The target is the translesion error-prone DNA polymerase V autoproteolytic subunit from Enterobacteriaceae.

Target sequence: MTTSAFPSPATDYIEDAIDLVSSLIAHPSATYVMRASSDAMCEAAILPGSLLLVDTSLQPGDGDIVVARLLSGFMVKRLRLRPYPQLVADNPAYPAIRIEEEEGAHIVGVVTTVITLPPRHHVRAR

Starting minibinder sequence: DDNDIEEGYIPSYYVENDDNGITYYYLKLYYIEDGEVKYEDILLGSSPKKVKPYIEEPTEEEIREFLEKIKN

Here is the predicted structure of the unmutated complex.
């Protein structure tokens, strides 16, 4: 396959950087990072301290993990549209929330990437 | 409590190589503290494959505009 191979011999530097960035972010100008503070989505590997890449340009769909803004703050939940629009935790300890029952609620964006570091890996570089 | 998000950030991505050709991949997270723009680097990983150094930095204005939007 010529598409992937062939800056490689002359341009080793480019292929790995492009692959990593493109695998993390499809829409860089519309993607932001948010840090989770709860374990509501722990079965999706989102834990306190996890970093969420949130794409604000996507139309949220059924089954997406979304960040929603509510009067109480932000929530990270799975969107379920059937039988009615609701925010569902991937953690059985958390109740589902009907979106229509939350004054001022709106979806900020779709979580496209989760970065969760093991507890022994800190955010320090160098 | 009902708040699942601690704070929002403007990201930047960069890679750098050390003298041995090891490439390090970073996520740089910009935020504001006490009126000043600050950042936190997160090492995502490393590779023995050389990668051309890459840095994309947002302007201070872009950082402030984003953080104001996410608080609304």
């Amino acid at each position: 396959m010529t598409t992937s191979a062939f800056p490689s011999p002359a341009t080793d530097y480019i292929e790995d950087a492009i692959d990593l960035v493109s695998s993390l972010i499809a829409h860089p100008s519309a993607t932001y990072v948010m840090r989770a503070s709860s374990d509501a989505m722990c079965e999706a590997a989102i834990l306190p301290g996890s970093l969420l890449l949130v794409d604000t340009s996507l139309q949220p769909g059924d089954g997406d993990i979304v960040v929603a803004r509510l009067l109480s703050g932000f929530m990270v939940k799975r969107l379920r549209l059937r039988p009615y629009p609701q925010l569902v935790a991937d953690n059985p300890a958390y109740p589902a929330i009907r979106i229509e029952e939350e004054e001022g609620a709106h979806i900020v964006g779709v979580v496209t990437t989760v970065i969760t570091l093991p507890p022994r890996h800190h955010v320090r570089a160098r | 409590d009902d708040n699942d998000i601690e704070e929002g950030y403007i990201p930047s991505y960069y890679v750098e190589n050390d003298d041995n050709g090891i490439t390090y991949y970073y996520l740089k997270l910009y935020y504001i503290e006490d009126g000043e723009v600050k950042y936190e680097d997160i090492l995502l990983g490393s590779s023995p494959k050389k990668v051309k150094p890459y840095i994309e930095e947002p302007t201070e204005e872009e950082i402030r505009e984003f953080l104001e939007k996410i608080k609304n």

All structures and binding effects described here are computed predictions, not measurements.

## Design 1

The Asn3→Asp + Glu6→Tyr + Tyr54→Lys variant is predicted to bind about as well as the starting binder, which remains the working design. Asp3 loses a hydrogen bond to the backbone of target Phe74, while Tyr6 keeps the backbone pairing with target Arg35. A new salt bridge from binder Lys52 to target Asp16 may offset the loss.

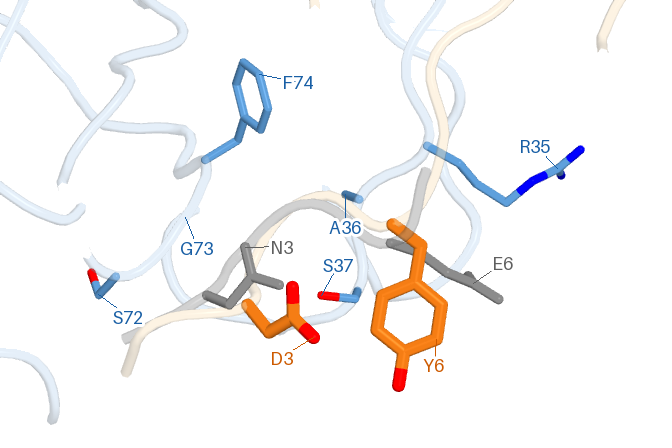
Asn3→Asp + Glu6→Tyr near target Arg35, Ser37 and Phe74, with old side chains gray, new ones orange and target residues blue. In every panel, a dashed line is a polar contact in that particular model; the text follows the consensus of the predictions, so the two can differ.

## Design 2

Carrying Tyr25→Phe + Leu27→Ser, the binder is expected to bind worse than the working design. The original residues, both in the second strand, only graze target Leu20 and Ile115, respectively. The variant cannot be placed reliably on the target, so contacts do not explain the decline.

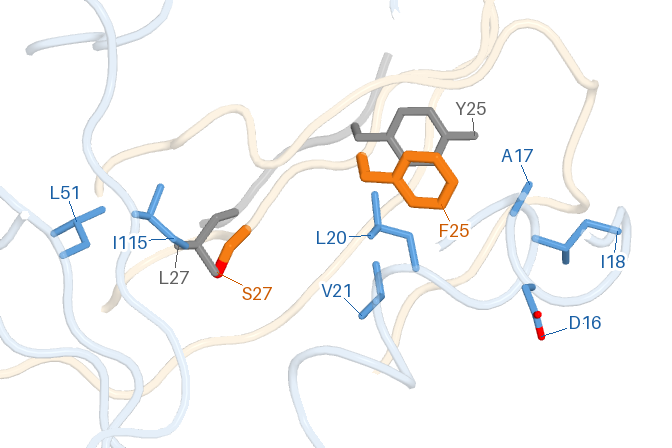
Tyr25→Phe + Leu27→Ser with target Leu20, Val21, Leu51 and Ile115.

## Design 3

The binder with Ile5→Asn + Glu16→Tyr matches the working design in predicted binding and is not retained. Polar Asn5 keeps the loop's contact with target Met34 but gives up target Phe74, Val76 and Ser37. The binder shifts and neighboring hydrogen bonds disappear, while position 16 stays off the interface. Why these losses cost so little is unclear.

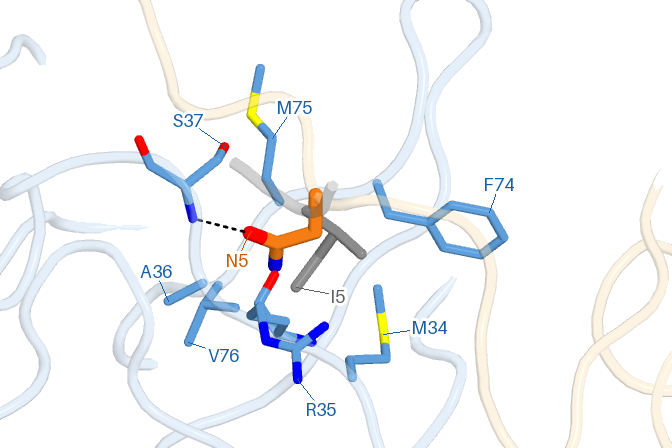
Ile5→Asn with target Met34, Ser37, Phe74 and Val76.

## Design 4

Comparing Leu43→Phe + Val51→Ala with the working design gives a tie in modelled binding, and neither substitution is kept. Position 43 has no stable target contact with either side chain, and Ala51 merely brushes target Tyr13. Binder Glu7 gains a salt bridge to target Arg35 without evident benefit.

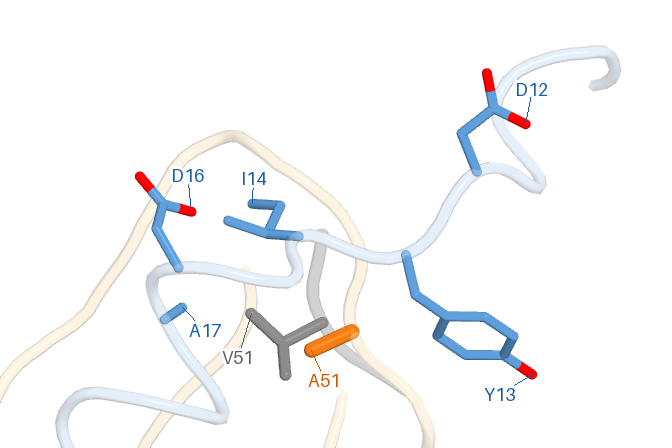
Val51→Ala with target Tyr13, Ile14 and Ala17.

## Design 5

For Asp2→Asn + Glu6→Ser, binding is expected to rise, and both substitutions enter the working design. In the first strand, Glu6 lay against target Arg35 and Ser37. Ser6 preserves the strand pairing and adds a hydrogen bond to the backbone of target Arg35. Its short hydroxyl side chain plausibly suits this close approach, although Asn2, whose light contacts are unchanged, may also contribute.

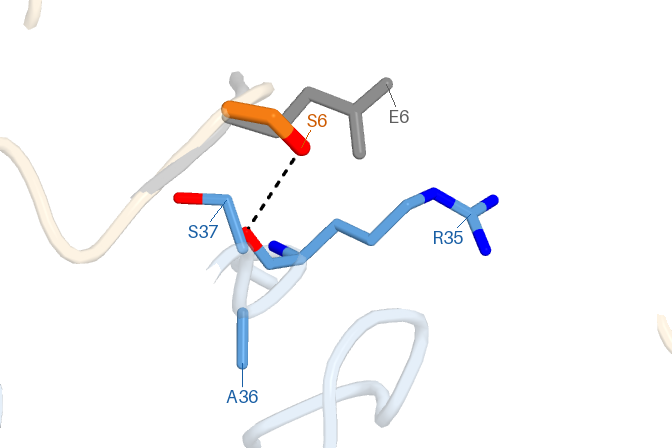
Glu6→Ser with target Arg35, Ala36 and Ser37.

## Design 6

If Phe66→Tyr is made, predicted binding improves, and the substitution is carried forward. This helix residue still rests on target Tyr32, and its backbone now hydrogen-bonds to that side chain. The added hydroxyl has no evident target partner, so it may act by adjusting how the helix sits. The gain comes despite lost packing against target Ile25 and Phe74.

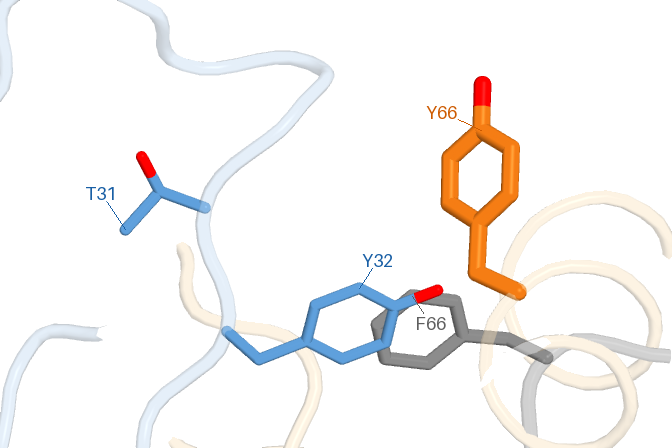
Phe66→Tyr with target Thr31 and Tyr32.

## Design 7

The Leu27→Glu + Ile70→Val variant is predicted to bind far worse, with no reliable bound arrangement. Leu27 lay at the edge of target Val33 and Ile115, while helix residue Ile70 packed against target Tyr32, Met34 and Val108. Placing a charge beside nonpolar residues while trimming a hydrophobic contact could account for the decline.

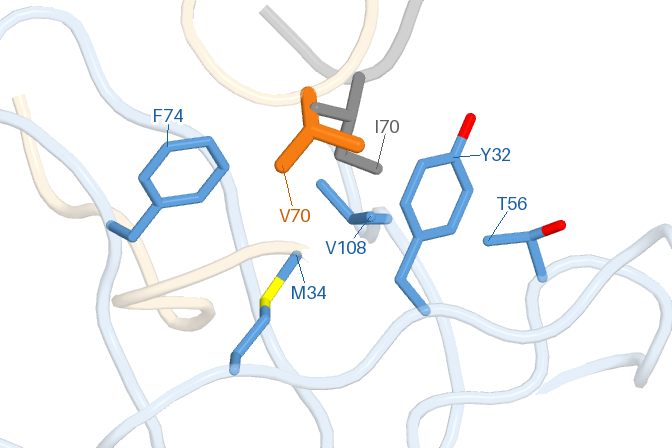
Ile70→Val, overlaid on the earlier design's pose, with target Tyr32, Met34 and Val108.

## Design 8

Carrying Ser6→Ile + Tyr54→Lys + Ile70→Phe, the binder is expected to bind far worse than the working design. Ile6 cannot make serine's side-chain hydrogen bond to the backbone of target Arg35. Phe70 loses target Val108, and binder Tyr66 no longer packs against target Tyr32, suggesting that the bulky ring unsettles the helix. The individual effects are not separable.

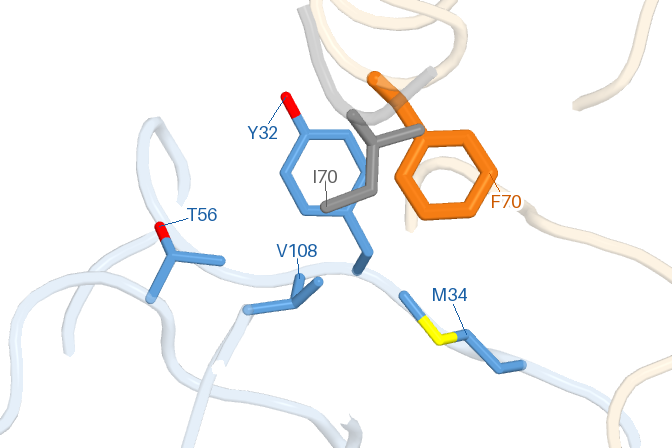
Ile70→Phe with target Tyr32, Met34 and Val108.

## Design 9

The binder with Val51→Ile + Ile70→Val underperforms the working design in predicted binding. Position 51 gives up only a glancing contact with target Ala17. Val70 retains target Tyr32 and Met34 but exchanges target Val108 for Phe74. Together with the phenylalanine variant, this suggests that the site prefers isoleucine's particular length and shape.

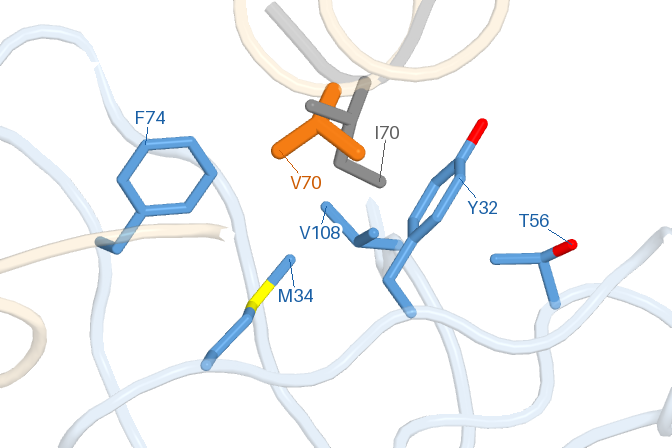
Ile70→Val with target Tyr32, Met34, Phe74 and Val108.

## Design 10

Between Ile5→Ser + Lys49→Asn + Tyr66→Glu and the working design, modelled binding favors the working design. Ser5 abandons hydrophobic packing with target Met34, Phe74 and Val76, and Asn49 withdraws from target Ile14. Binder Glu7 and Tyr9 also lose hydrogen bonds to target Arg35, although Glu66 adds one to target Tyr32. Since Asn5 was tolerated, polarity at position 5 is probably not the whole explanation.

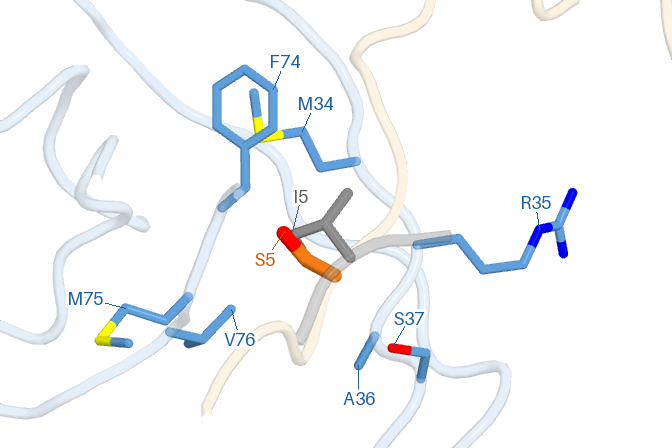
Ile5→Ser with target Met34, Phe74 and Val76.

## Design 11

For Glu7→Leu + Pro11→Asp + Ile42→Glu, binding is expected to fall sharply, and no dependable complex emerges. Glu7 paired with the backbone of target Arg35, Pro11 sat against target Thr31, Tyr32 and Val33, and Ile42 covered target Leu51. Carboxylates are costly to remove from water and probably suit the latter, largely nonpolar sites poorly.

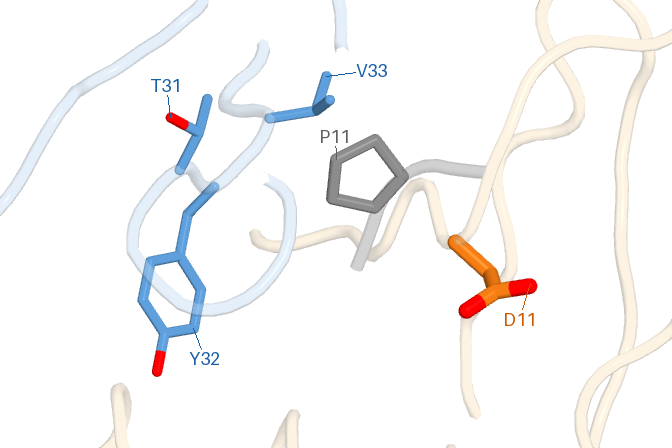
Pro11→Asp with target Thr31, Tyr32 and Val33.

## Design 12

If Asn3→Lys + Tyr66→Arg is made, predicted binding is comparable, and the working design stands. Arg66 donates hydrogen bonds to the backbone of target Pro28, Ser29 and Thr31. Meanwhile, binder Lys3 and Asp4 lack the earlier hydrogen bonds to target Phe74, so gains at the helix may be cancelled in the N-terminal loop.

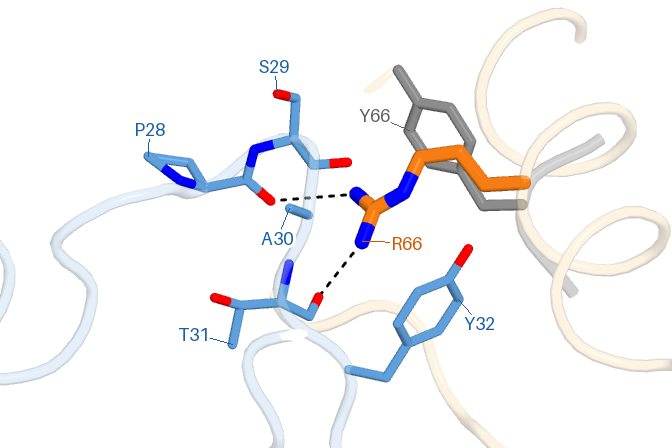
Tyr66→Arg with target Pro28, Ser29, Thr31 and Tyr32.

## Design 13

The Gly8→Val + Lys71→Leu variant is predicted to bind better and becomes the working design. Gly8 scarcely reached the target, whereas Val8, a branched residue well suited to strands, packs against target Met34. Leu71 keeps its backbone hydrogen bond to target Arg69 and adds contact with target Phe74. Either or both may help by covering this hydrophobic surface.

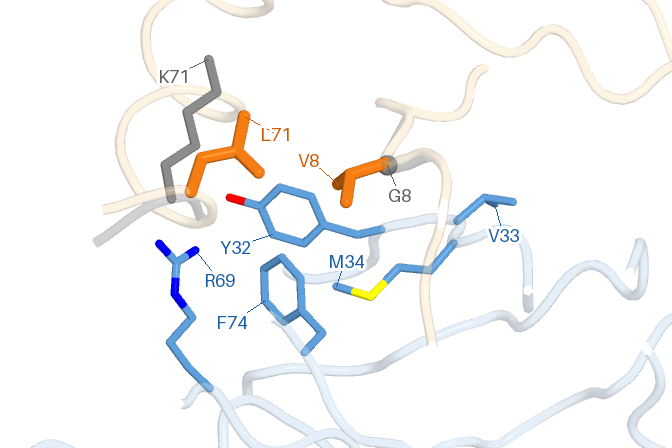
Gly8→Val + Lys71→Leu with target Met34, Arg69 and Phe74.

## Design 14

Carrying Ile5→Val + Tyr13→Ile + Tyr66→Gln, the binder is expected to bind better than the working design, and all three are kept. Gln66 retains contact with target Tyr32 while its amide hydrogen-bonds to the backbone of target Pro28, Ser29 and Thr31. Val5 releases target Val76, and Ile13 preserves packing with target Val21 and Ile25. The new bonds are a plausible but unisolated cause: Arg66 made them too, though alongside lost hydrogen bonds in the binder's loop.

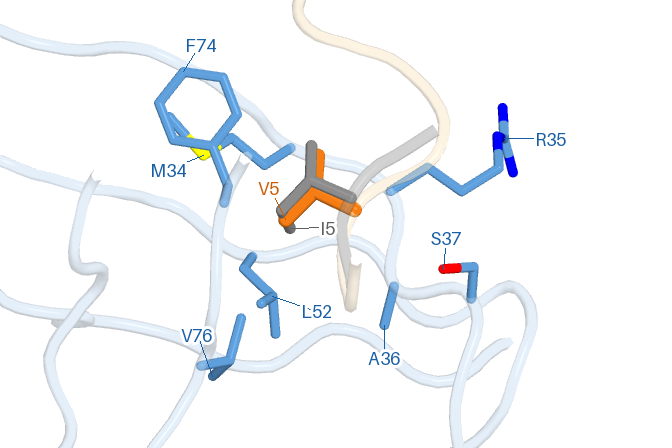
Ile5→Val with target Met34, Phe74 and Val76.

## Design 15

The binder with Ser6→Tyr + Pro11→Met falls far short of the working design in predicted binding. Tyr6 trades the side-chain hydrogen bond to target Arg35 for packing, and Met11 contacts target Pro28 instead of Tyr32. Binder Gln66 loses its bond to target Pro28, and binder Glu7 its salt bridge. Tyrosine was tolerated in place of Glu6, so the cost may lie in removing serine, proline or both.

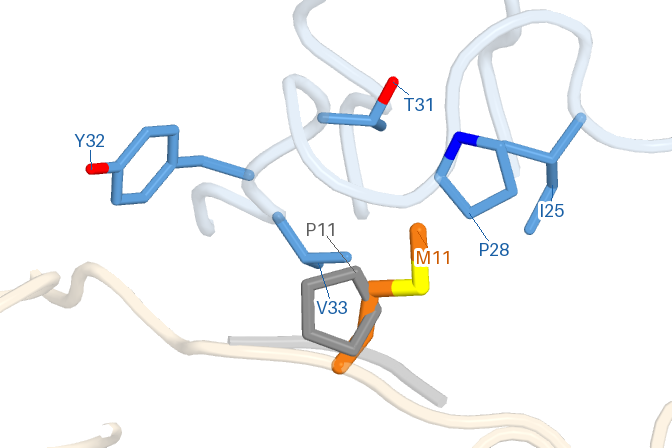
Pro11→Met with target Ile25, Pro28, Tyr32 and Val33.

## Design 16

Setting Glu7→Gln + Val8→Gly against the working design leaves the predicted binding advantage with the working design. Gln7 loses the salt bridge to target Arg35, and Gly8 removes packing against target Tyr32, Met34 and Phe74. Binder Gln66 also sheds some hydrogen bonds. Glycine plausibly leaves a gap and loosens the strand.

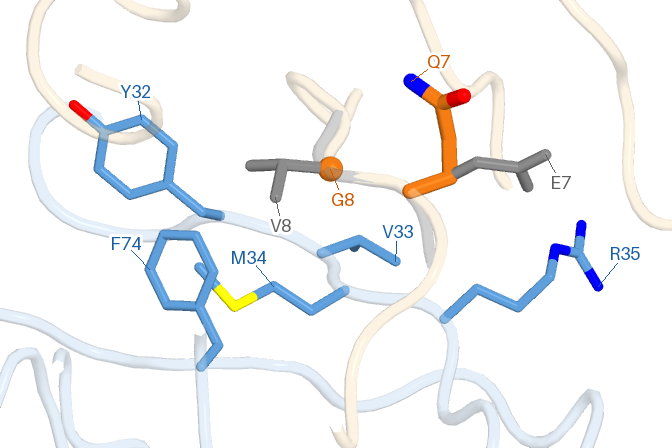
Glu7→Gln + Val8→Gly with target Tyr32, Met34, Arg35 and Phe74.

## Design 17

For Tyr54→Lys + Gln66→Phe, binding is expected to fall. Phe66 still lies against target Ser29 and Tyr32, but its ring cannot replace the amide's hydrogen bonds to the target backbone. Lys54 loses tyrosine's packing with target Val21, so both substitutions may contribute.

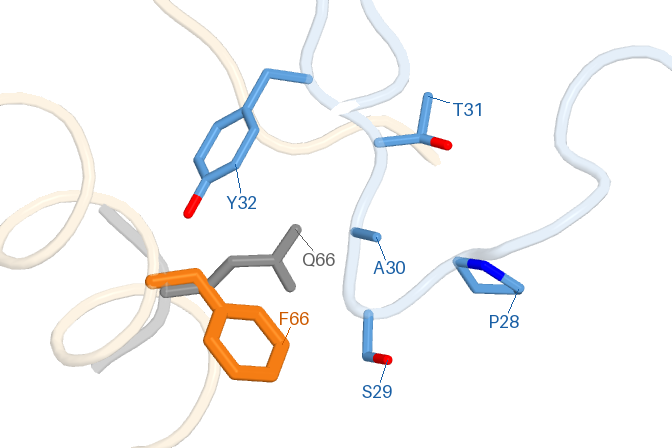
Gln66→Phe with target Pro28, Ser29, Thr31 and Tyr32.

## Design 18

If Glu7→Met is made, binding is predicted to be comparable, and Glu7 stays. Met7 loses the salt bridge and packing with target Arg35 but preserves the backbone pairing. The charge therefore appears dispensable, which points to Val8→Gly as the likelier liability in design 16.

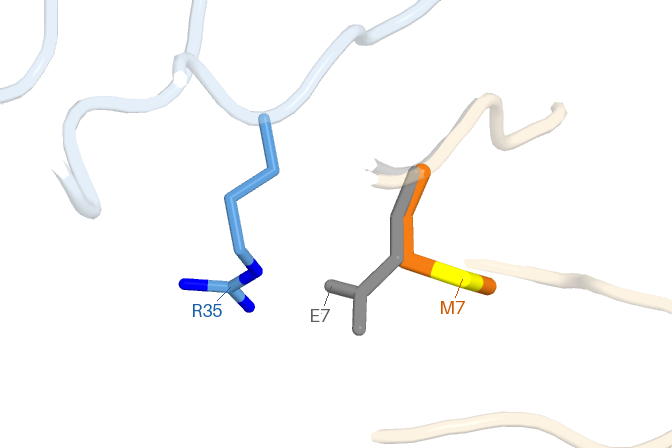
Glu7→Met with target Arg35.

## Design 19

The Asp1→Pro + Glu7→Asp + Leu29→Tyr variant is predicted to bind about the same and is not adopted. Asp7 keeps the salt bridge and backbone pairing with target Arg35, and Tyr29 covers target Val33 and Leu51 as leucine did. Pro1 loses only a marginal contact with target Ser72. Conservation of the main interactions probably explains the tie.

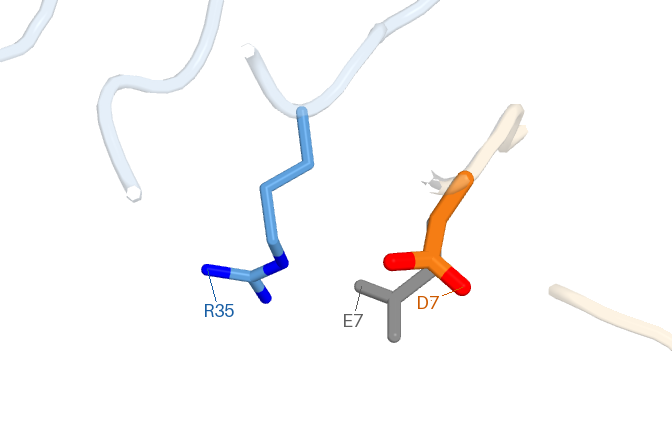
Glu7→Asp with target Arg35.

## Final design and target preferences

Design 14 is the best overall, with far better predicted binding than the start. It carries Asp2→Asn + Ile5→Val + Glu6→Ser + Gly8→Val + Tyr13→Ile + Phe66→Gln + Lys71→Leu.

Final sequence: DNNDVSEVYIPSIYVENDDNGITYYYLKLYYIEDGEVKYEDILLGSSPKKVKPYIEEPTEEEIREQLEKILN

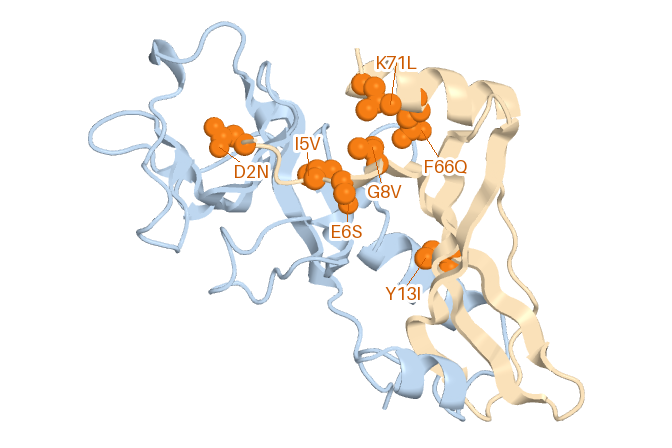
The final complex, with the target pale blue, the binder pale orange and side chains that differ from the start as orange spheres.

The predictions favor a binder whose first strand pairs, through positions 6, 7 and 9, with the backbone of target Val33 and Arg35. Small, hydrogen-bonding serine is preferred at position 6, whereas position 7 tolerates acidic residues or methionine. Binder Asp4 ties the preceding loop to target Ser37, Ser38 and Lys77, although it is never varied.

Around this strand, the predictions favor fitted nonpolar side chains: binder Val8, Ile70 and Leu71 over the surface formed by target Tyr32, Met34 and Phe74, binder Pro11 against target Thr31 to Val33, and binder Leu29 and Ile42 on target Leu51. Position 66 appears best served by glutamine, which both packs against target Tyr32 and hydrogen-bonds to the nearby target backbone.

The predictions disfavor glycine at binder position 8, replacing Ser6 with a bulky residue, replacing Pro11, resizing Ile70, and placing polar or acidic residues at positions 27 and 42. Most of these preferences are inferred from combined substitutions, so their individual weights remain uncertain.